# Interface substitutions in a nanobody designed against a MepB domain protein

The target is a MepB domain containing protein from Actinomycetes: MTAHHETPAQPWDDPATGPVPEGLAAAKSLVFDPCGFDCPLPVAEEESADYEAYALCVNGRSVRFRAARTTPTKVGQFVTVWQRSEEGPIRPFDTGDGVDLFVIDSRDGADHGQFVFPWSVLRARDVVSRDGVGGKRGFRVYPPWAVPTSRQAERTRAWQLEHFLALPGDGSVDLDRARALYHA

The starting binder is a nanobody (VHH): EVQLLESGGGEVQPGGSLRLSCAASGFTFDDADMSWYRQAPGKQREWVSTIFDGDFTEYAESVKGRFTISRDNAKNTLYLQMSSLRAEDTAVYYCAKEGDIDHGSPNEIDSWGQGTLVTVKP

Residues are numbered sequentially along each chain, not by an antibody scheme. Every structure and binding outcome described here is computed rather than measured.

The site is rich in basic side chains. In the starting model, binder CDR1 and CDR2 meet target Lys74, Phe78 and Arg140, while framework Trp47 rests against target Ile90 and Arg137. CDR3 runs from the target loop bearing Lys136 to a helical surface that includes Arg125, Thr156 and Trp159.

Each mutant is compared with its parent, the best design up to that point.

## CDR1, CDR2 and the CDR3 loop

Mutant 1 combines Gly54 to Glu with Asp102 to Trp and is expected to reduce affinity greatly. In the parent, Gly54 in CDR2 lies at the edge of target Thr73, Lys74 and Arg140, and Asp102 in CDR3 forms a salt bridge with target Arg155. The mutant cannot be placed reliably on the target. Exchanging that acid for a bulky indole is a plausible cause, but the two effects cannot be separated.

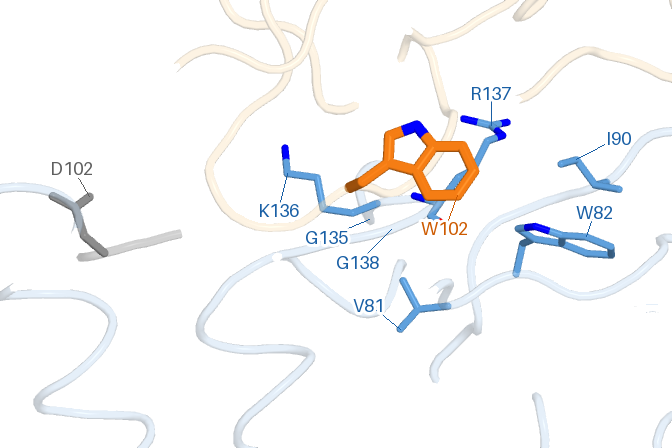
Asp102 to Trp, overlaid on the parent pose, with the old side chain gray, the new one orange and target residues, including Trp82, Ile90 and Arg137, blue. Only one of the repeated predictions is pictured each time, with dashes for its possible hydrogen bonds; the discussion ignores those that don't recur across predictions.

Asp31 to Gln with Asn107 to His, mutant 2, is also expected to reduce affinity sharply. Binder Asp31 pairs with target Lys74, whereas Asn107 only grazes target Asp126. Glutamine removes the charge from CDR1, but without a dependable model of the complex, neither substitution can be singled out.

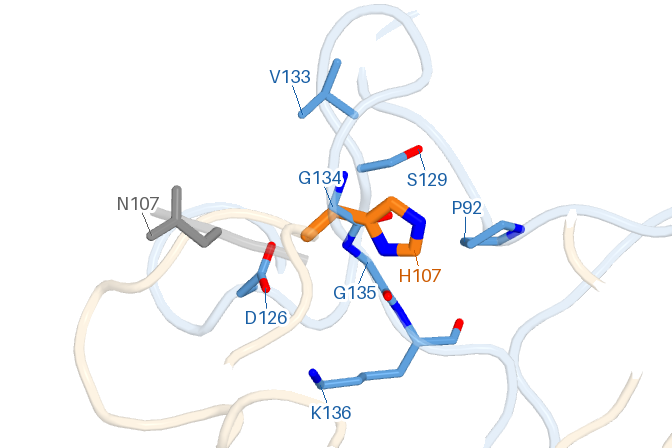
Asn107 to His, overlaid on the parent pose, with target Asp126, Val133 and Gly134.

Mutant 3, Phe56 to Met, is expected to enhance affinity greatly and becomes the parent. The CDR2 phenylalanine lies against target Arg69, Thr71 and Phe78, and methionine retains the contacts with Thr71 and Phe78. No added contact accounts for the gain. A flexible, unbranched side chain may simply fit this surface better than a rigid ring.

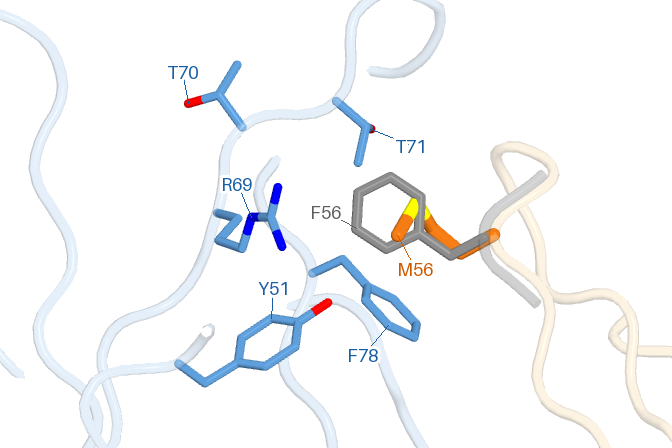
Phe56 to Met, with target Arg69, Thr71 and Phe78.

## Around the target's Lys136 loop and neighboring helices

Ile101 to Leu and Asn107 to Asp, together in mutant 4, are expected to reduce affinity substantially. Binder Ile101 nestles among target Val127, Lys136, Phe139 and Thr156, and its backbone hydrogen bonds to Trp159. No trustworthy pose emerges for the mutant. Leucine's different branching may suit this pocket poorly, or the acid at 107 may be repelled by target Asp126.

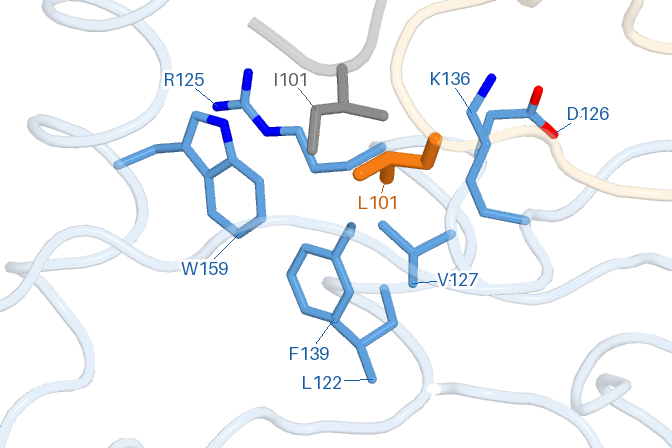
Ile101 to Leu, overlaid on the parent pose, with target Val127, Lys136, Phe139 and Trp159.

In mutant 5, Glu98 to Tyr is expected to reduce affinity steeply. The CDR3 glutamate forms a salt bridge with target Lys136, while tyrosine only skims target Gly135 and Arg137. Binder Gly99 and Ile101 also lose their contacts with Lys136, suggesting that the acid helps seat this stretch of the loop.

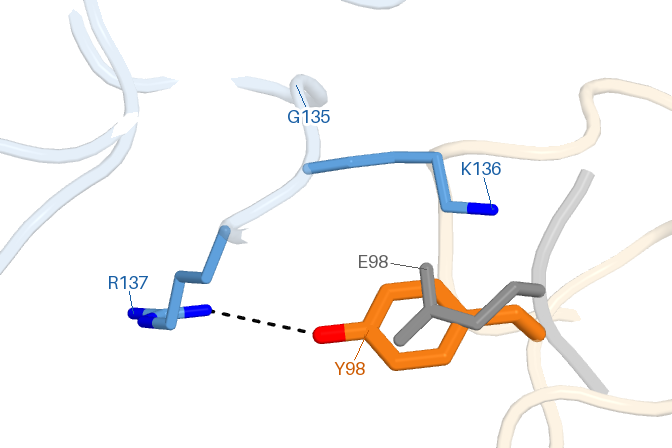
Glu98 to Tyr, with target Gly135, Lys136 and Arg137.

Mutant 6 carries Asp33 to Asn, which is expected to reduce affinity by a wide margin. The CDR1 aspartate makes only marginal contact with target Gly138, and asparagine gains a hydrogen bond to its backbone. Elsewhere, however, binder Glu58 loses its hydrogen bond to target Trp82, and binder Glu61 and Glu98 lose their salt bridges to target Arg84 and Lys136. Negative charge may matter more here than the new bond.

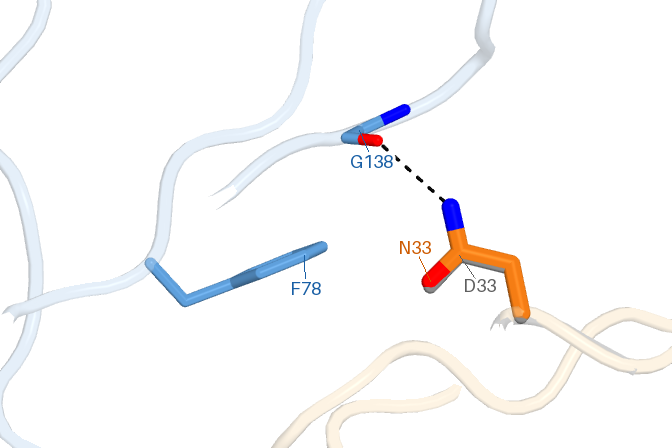
Asp33 to Asn, with the parent overlaid on the mutant pose beside target Phe78 and Gly138.

Asp102 to Glu, mutant 7, is expected to reduce affinity greatly. Glutamate keeps contact with target Gln152 but loses the salt bridge to Arg155 and the backbone hydrogen bond to Arg125. The neighboring binder Ile101 also parts from target Thr156 and Trp159. Because the charge is unchanged, the extra methylene is the likely problem.

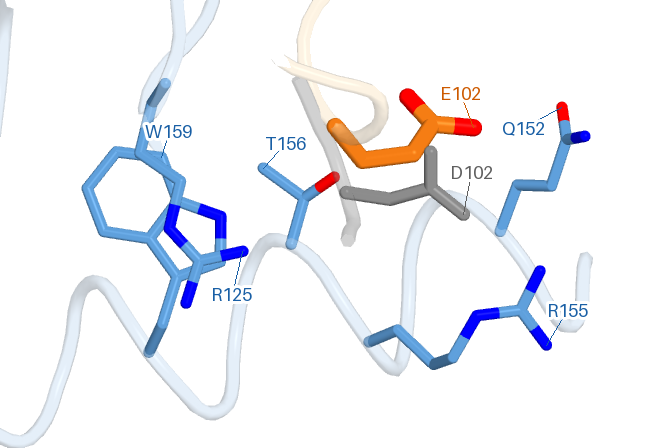
Asp102 to Glu, with target Arg125, Gln152, Arg155 and Thr156.

With Phe52 to Thr and Glu98 to Gln, mutant 8 is expected to reduce affinity severely. In the parent, the Phe52 ring of CDR2 covers target Phe78, Arg137 and Gly138, and Glu98 pairs with target Lys136. The mutant's placement is uncertain. It gives up both aromatic surface and a charge, and either loss could contribute.

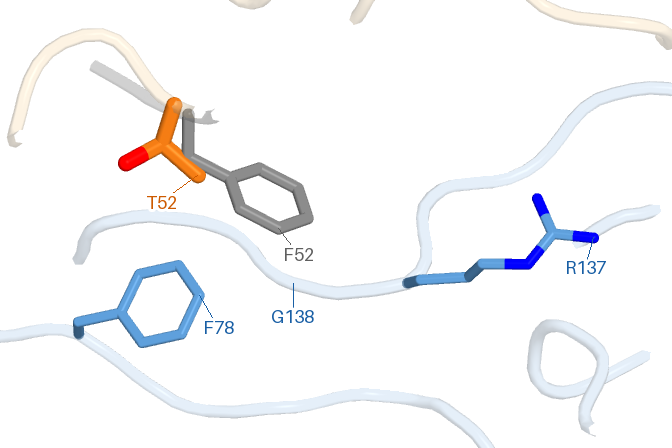
Phe52 to Thr, overlaid on the parent pose, with target Phe78, Arg137 and Gly138.

Mutant 9, Gly99 to Val, is likewise expected to reduce affinity sharply. The backbone of this CDR3 glycine hydrogen bonds to target Lys136, and the valine mutant yields no reliable complex. A branched side chain may crowd the lysine or disfavor a backbone conformation that glycine allows.

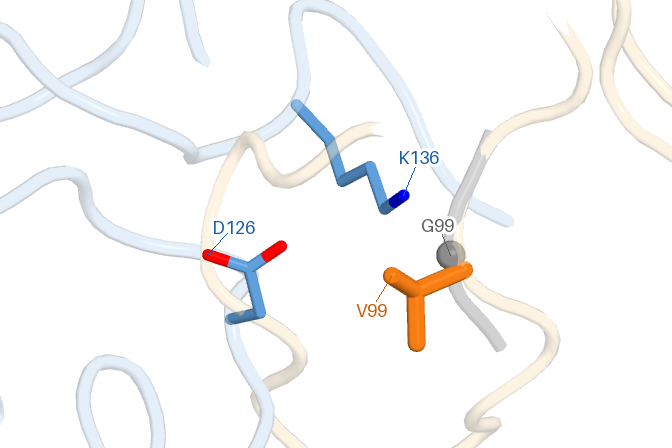
Gly99 to Val, overlaid on the parent pose, with target Asp126 and Lys136.

Met56 to Leu with Glu108 to Thr, mutant 10, is expected to reduce affinity. Leucine meets target Thr71 and Phe78, as methionine does. Thr108 in CDR3 keeps the glutamate's contact with target Gly134 and adds hydrogen bonds along Gly134 to Lys136. Meanwhile, binder Asp53 loses its salt bridge to target Lys74, and Ile101 withdraws from target Phe139 and Thr156, which may outweigh the local gains.

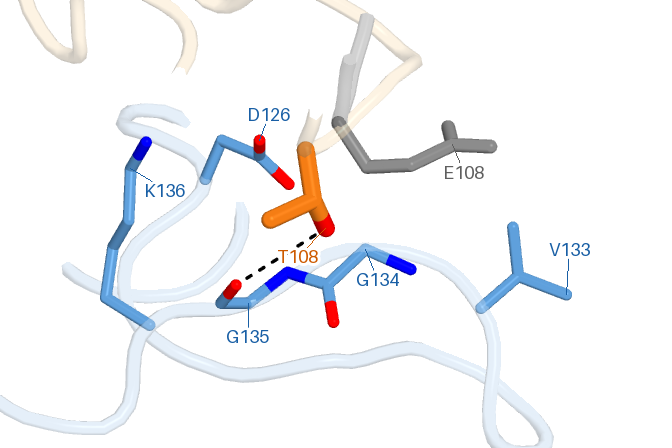
Glu108 to Thr, with target Gly134, Gly135 and Lys136.

In mutant 11, Ile101 to Ala is expected to reduce affinity greatly. Alanine scarcely reaches target Lys136 and gives up the contacts with Val127, Phe139 and Thr156. The binder shifts, and its Glu98 trades target Lys136 for Arg137. Isoleucine's size and shape thus appear to hold this parent's CDR3 in register.

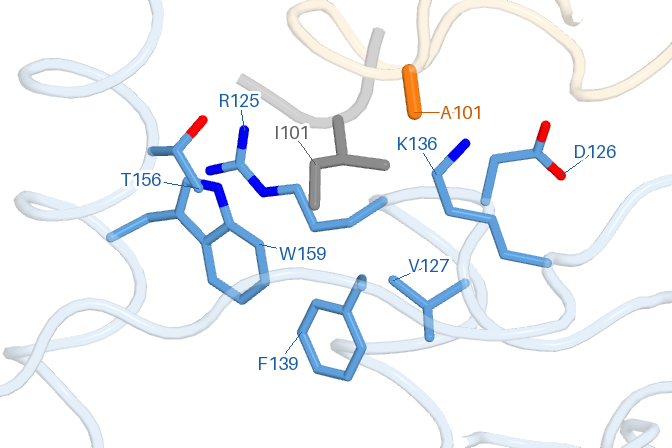
Ile101 to Ala, with target Val127, Lys136, Phe139 and Thr156.

## The C-terminal side of CDR3

Mutant 12 pairs His103 to Ser with Glu108 to Leu and is expected to enhance affinity, so both are carried forward. His103 only brushes target Arg125 and Arg155, whereas the Ser103 backbone hydrogen bonds to target Asp126. Position 108 moves from target Gly134 to Pro92 and Arg137, whose aliphatic portions plausibly suit leucine. Binder Ser35 and Tyr37 gain hydrogen bonds to target Arg137, although binder Glu58, Glu61 and Glu98 lose polar contacts. Neither substitution can be credited alone.

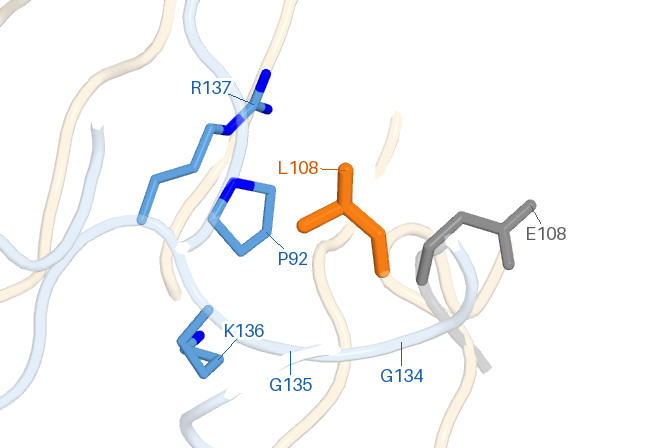
Glu108 to Leu, with the parent overlaid on the mutant pose beside target Pro92, Gly134 and Arg137.

Asn107 to Gly, mutant 13, is expected to reduce affinity. Both residues make only glancing contact near target Gly134, yet the backbone of binder residues 102 to 104 loses its hydrogen bonds to target Asp126. Glycine may loosen the loop that presents them.

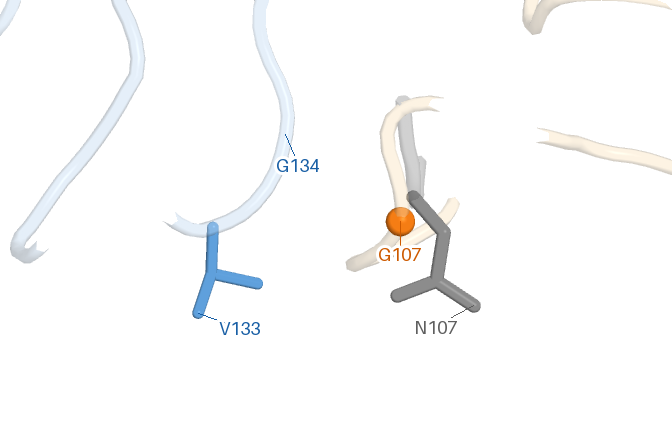
Asn107 to Gly, with target Val133 and Gly134.

## The target's Lys74 loop and the CDR3 flanks

Together, Asp31 to Phe and Gly54 to Gln in mutant 14 are expected to reduce affinity. Phenylalanine replaces the salt bridge to target Lys74 with a faint contact, and Gln54 remains peripheral, near target Pro72 and Thr73. Binder Phe52 and Asp53 gain hydrogen bonds to this target loop, while binder Ser35 and Thr50 lose theirs to target Arg137. These mixed changes do not clearly explain the result.

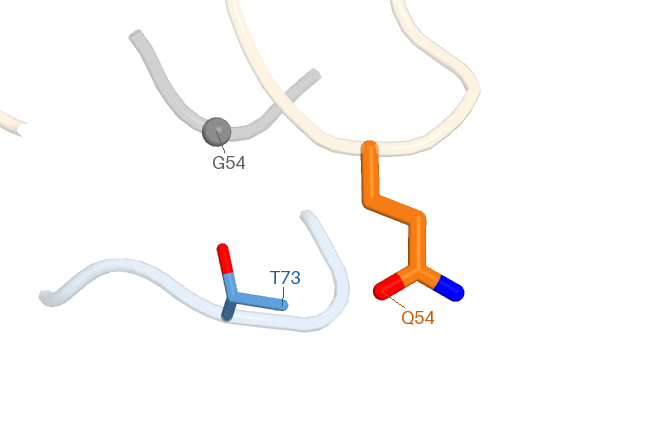
Gly54 to Gln, with the parent overlaid on the mutant pose beside target Thr73.

Mutant 15, Asp31 to Ser with Asn107 to Val, is expected to enhance affinity and becomes the parent. Serine also gives up the salt bridge to target Lys74, which therefore seems dispensable. Val107, like asparagine, sits loosely by target Gly134. Binder Gly54 and Asp55 gain hydrogen bonds to target Thr73, and Asp53 settles against target Arg140, although binder Ser35 and Thr50 again lose their bonds to target Arg137. The benefit may be indirect and cannot be assigned to either substitution.

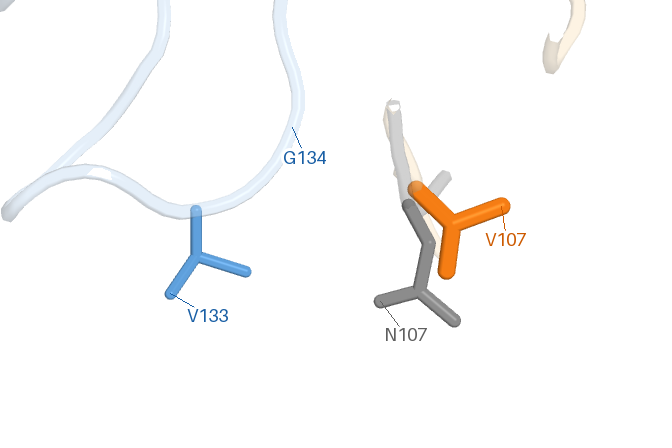
Asn107 to Val, with target Val133 and Gly134.

Asp53 to Gln with Glu98 to Asp, mutant 16, is expected to leave affinity about unchanged, and the parent is retained. Gln53 exchanges salt bridges with target Lys74 and Arg140 for a hydrogen bond to Arg140 and contact with Phe78. Binder Glu98 pairs with target Lys136 and Arg137 in this parent, but the shorter aspartate reaches only Arg137. The pose shifts, and new contacts, such as binder Asp33 against target Phe78, may compensate.

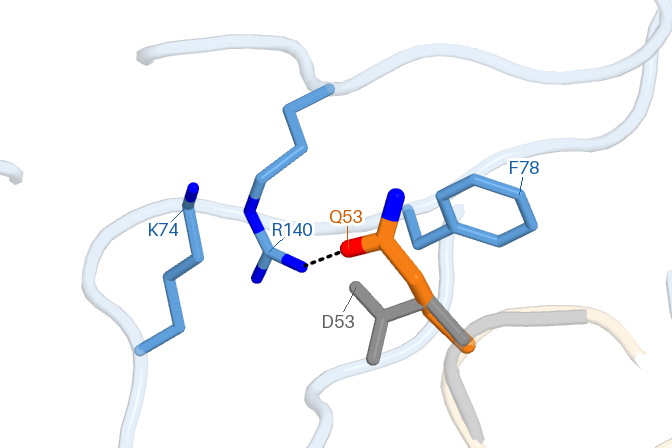
Asp53 to Gln, with the parent overlaid on the mutant pose beside target Lys74, Phe78 and Arg140.

## The interface as a whole

The best design is mutant 15: EVQLLESGGGEVQPGGSLRLSCAASGFTFDSADMSWYRQAPGKQREWVSTIFDGDMTEYAESVKGRFTISRDNAKNTLYLQMSSLRAEDTAVYYCAKEGDIDSGSPVLIDSWGQGTLVTVKP

It carries Asp31 to Ser, Phe56 to Met, His103 to Ser, Asn107 to Val and Glu108 to Leu. Its interface is modelled with confidence, and the combination is expected to enhance affinity greatly over the start.

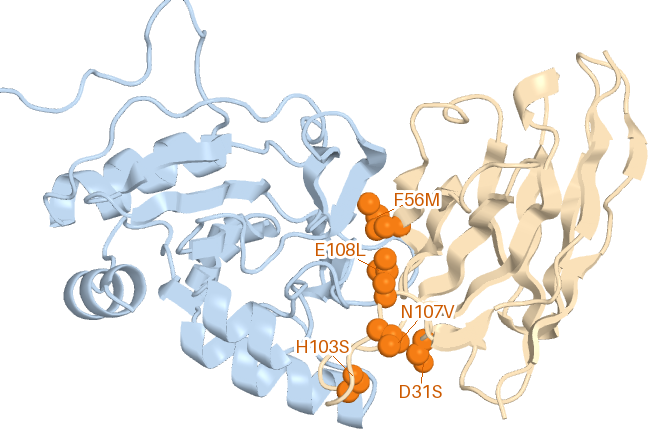
The final complex, with the target pale blue, the binder pale orange and side chains that differ from the start as orange spheres.

The predictions favor a binder that meets this basic site with well-placed acids. Binder Asp33 and an acid at 98 face the target's Lys136 and Arg137 segment, and the short Asp102 pairs with target Arg125 in the final model. Binder Asp53 engages target Lys74 and Arg140 but appears more replaceable.

The models also favor hydrophobic side chains of particular shape: Phe52 and flexible Met56 around target Phe78, and Ile101 beside target Lys136. Ser103 with Leu108, and Ser31 with Val107, are supported only as pairs.

They favor keeping glycine at binder position 99 and, less certainly, at 54. They disfavor neutralizing 33 or 98, lengthening 102, shrinking 101 and placing glycine at 107, as well as adding local hydrogen bonds at the cost of charge pairing and packing without a compensating gain in fit.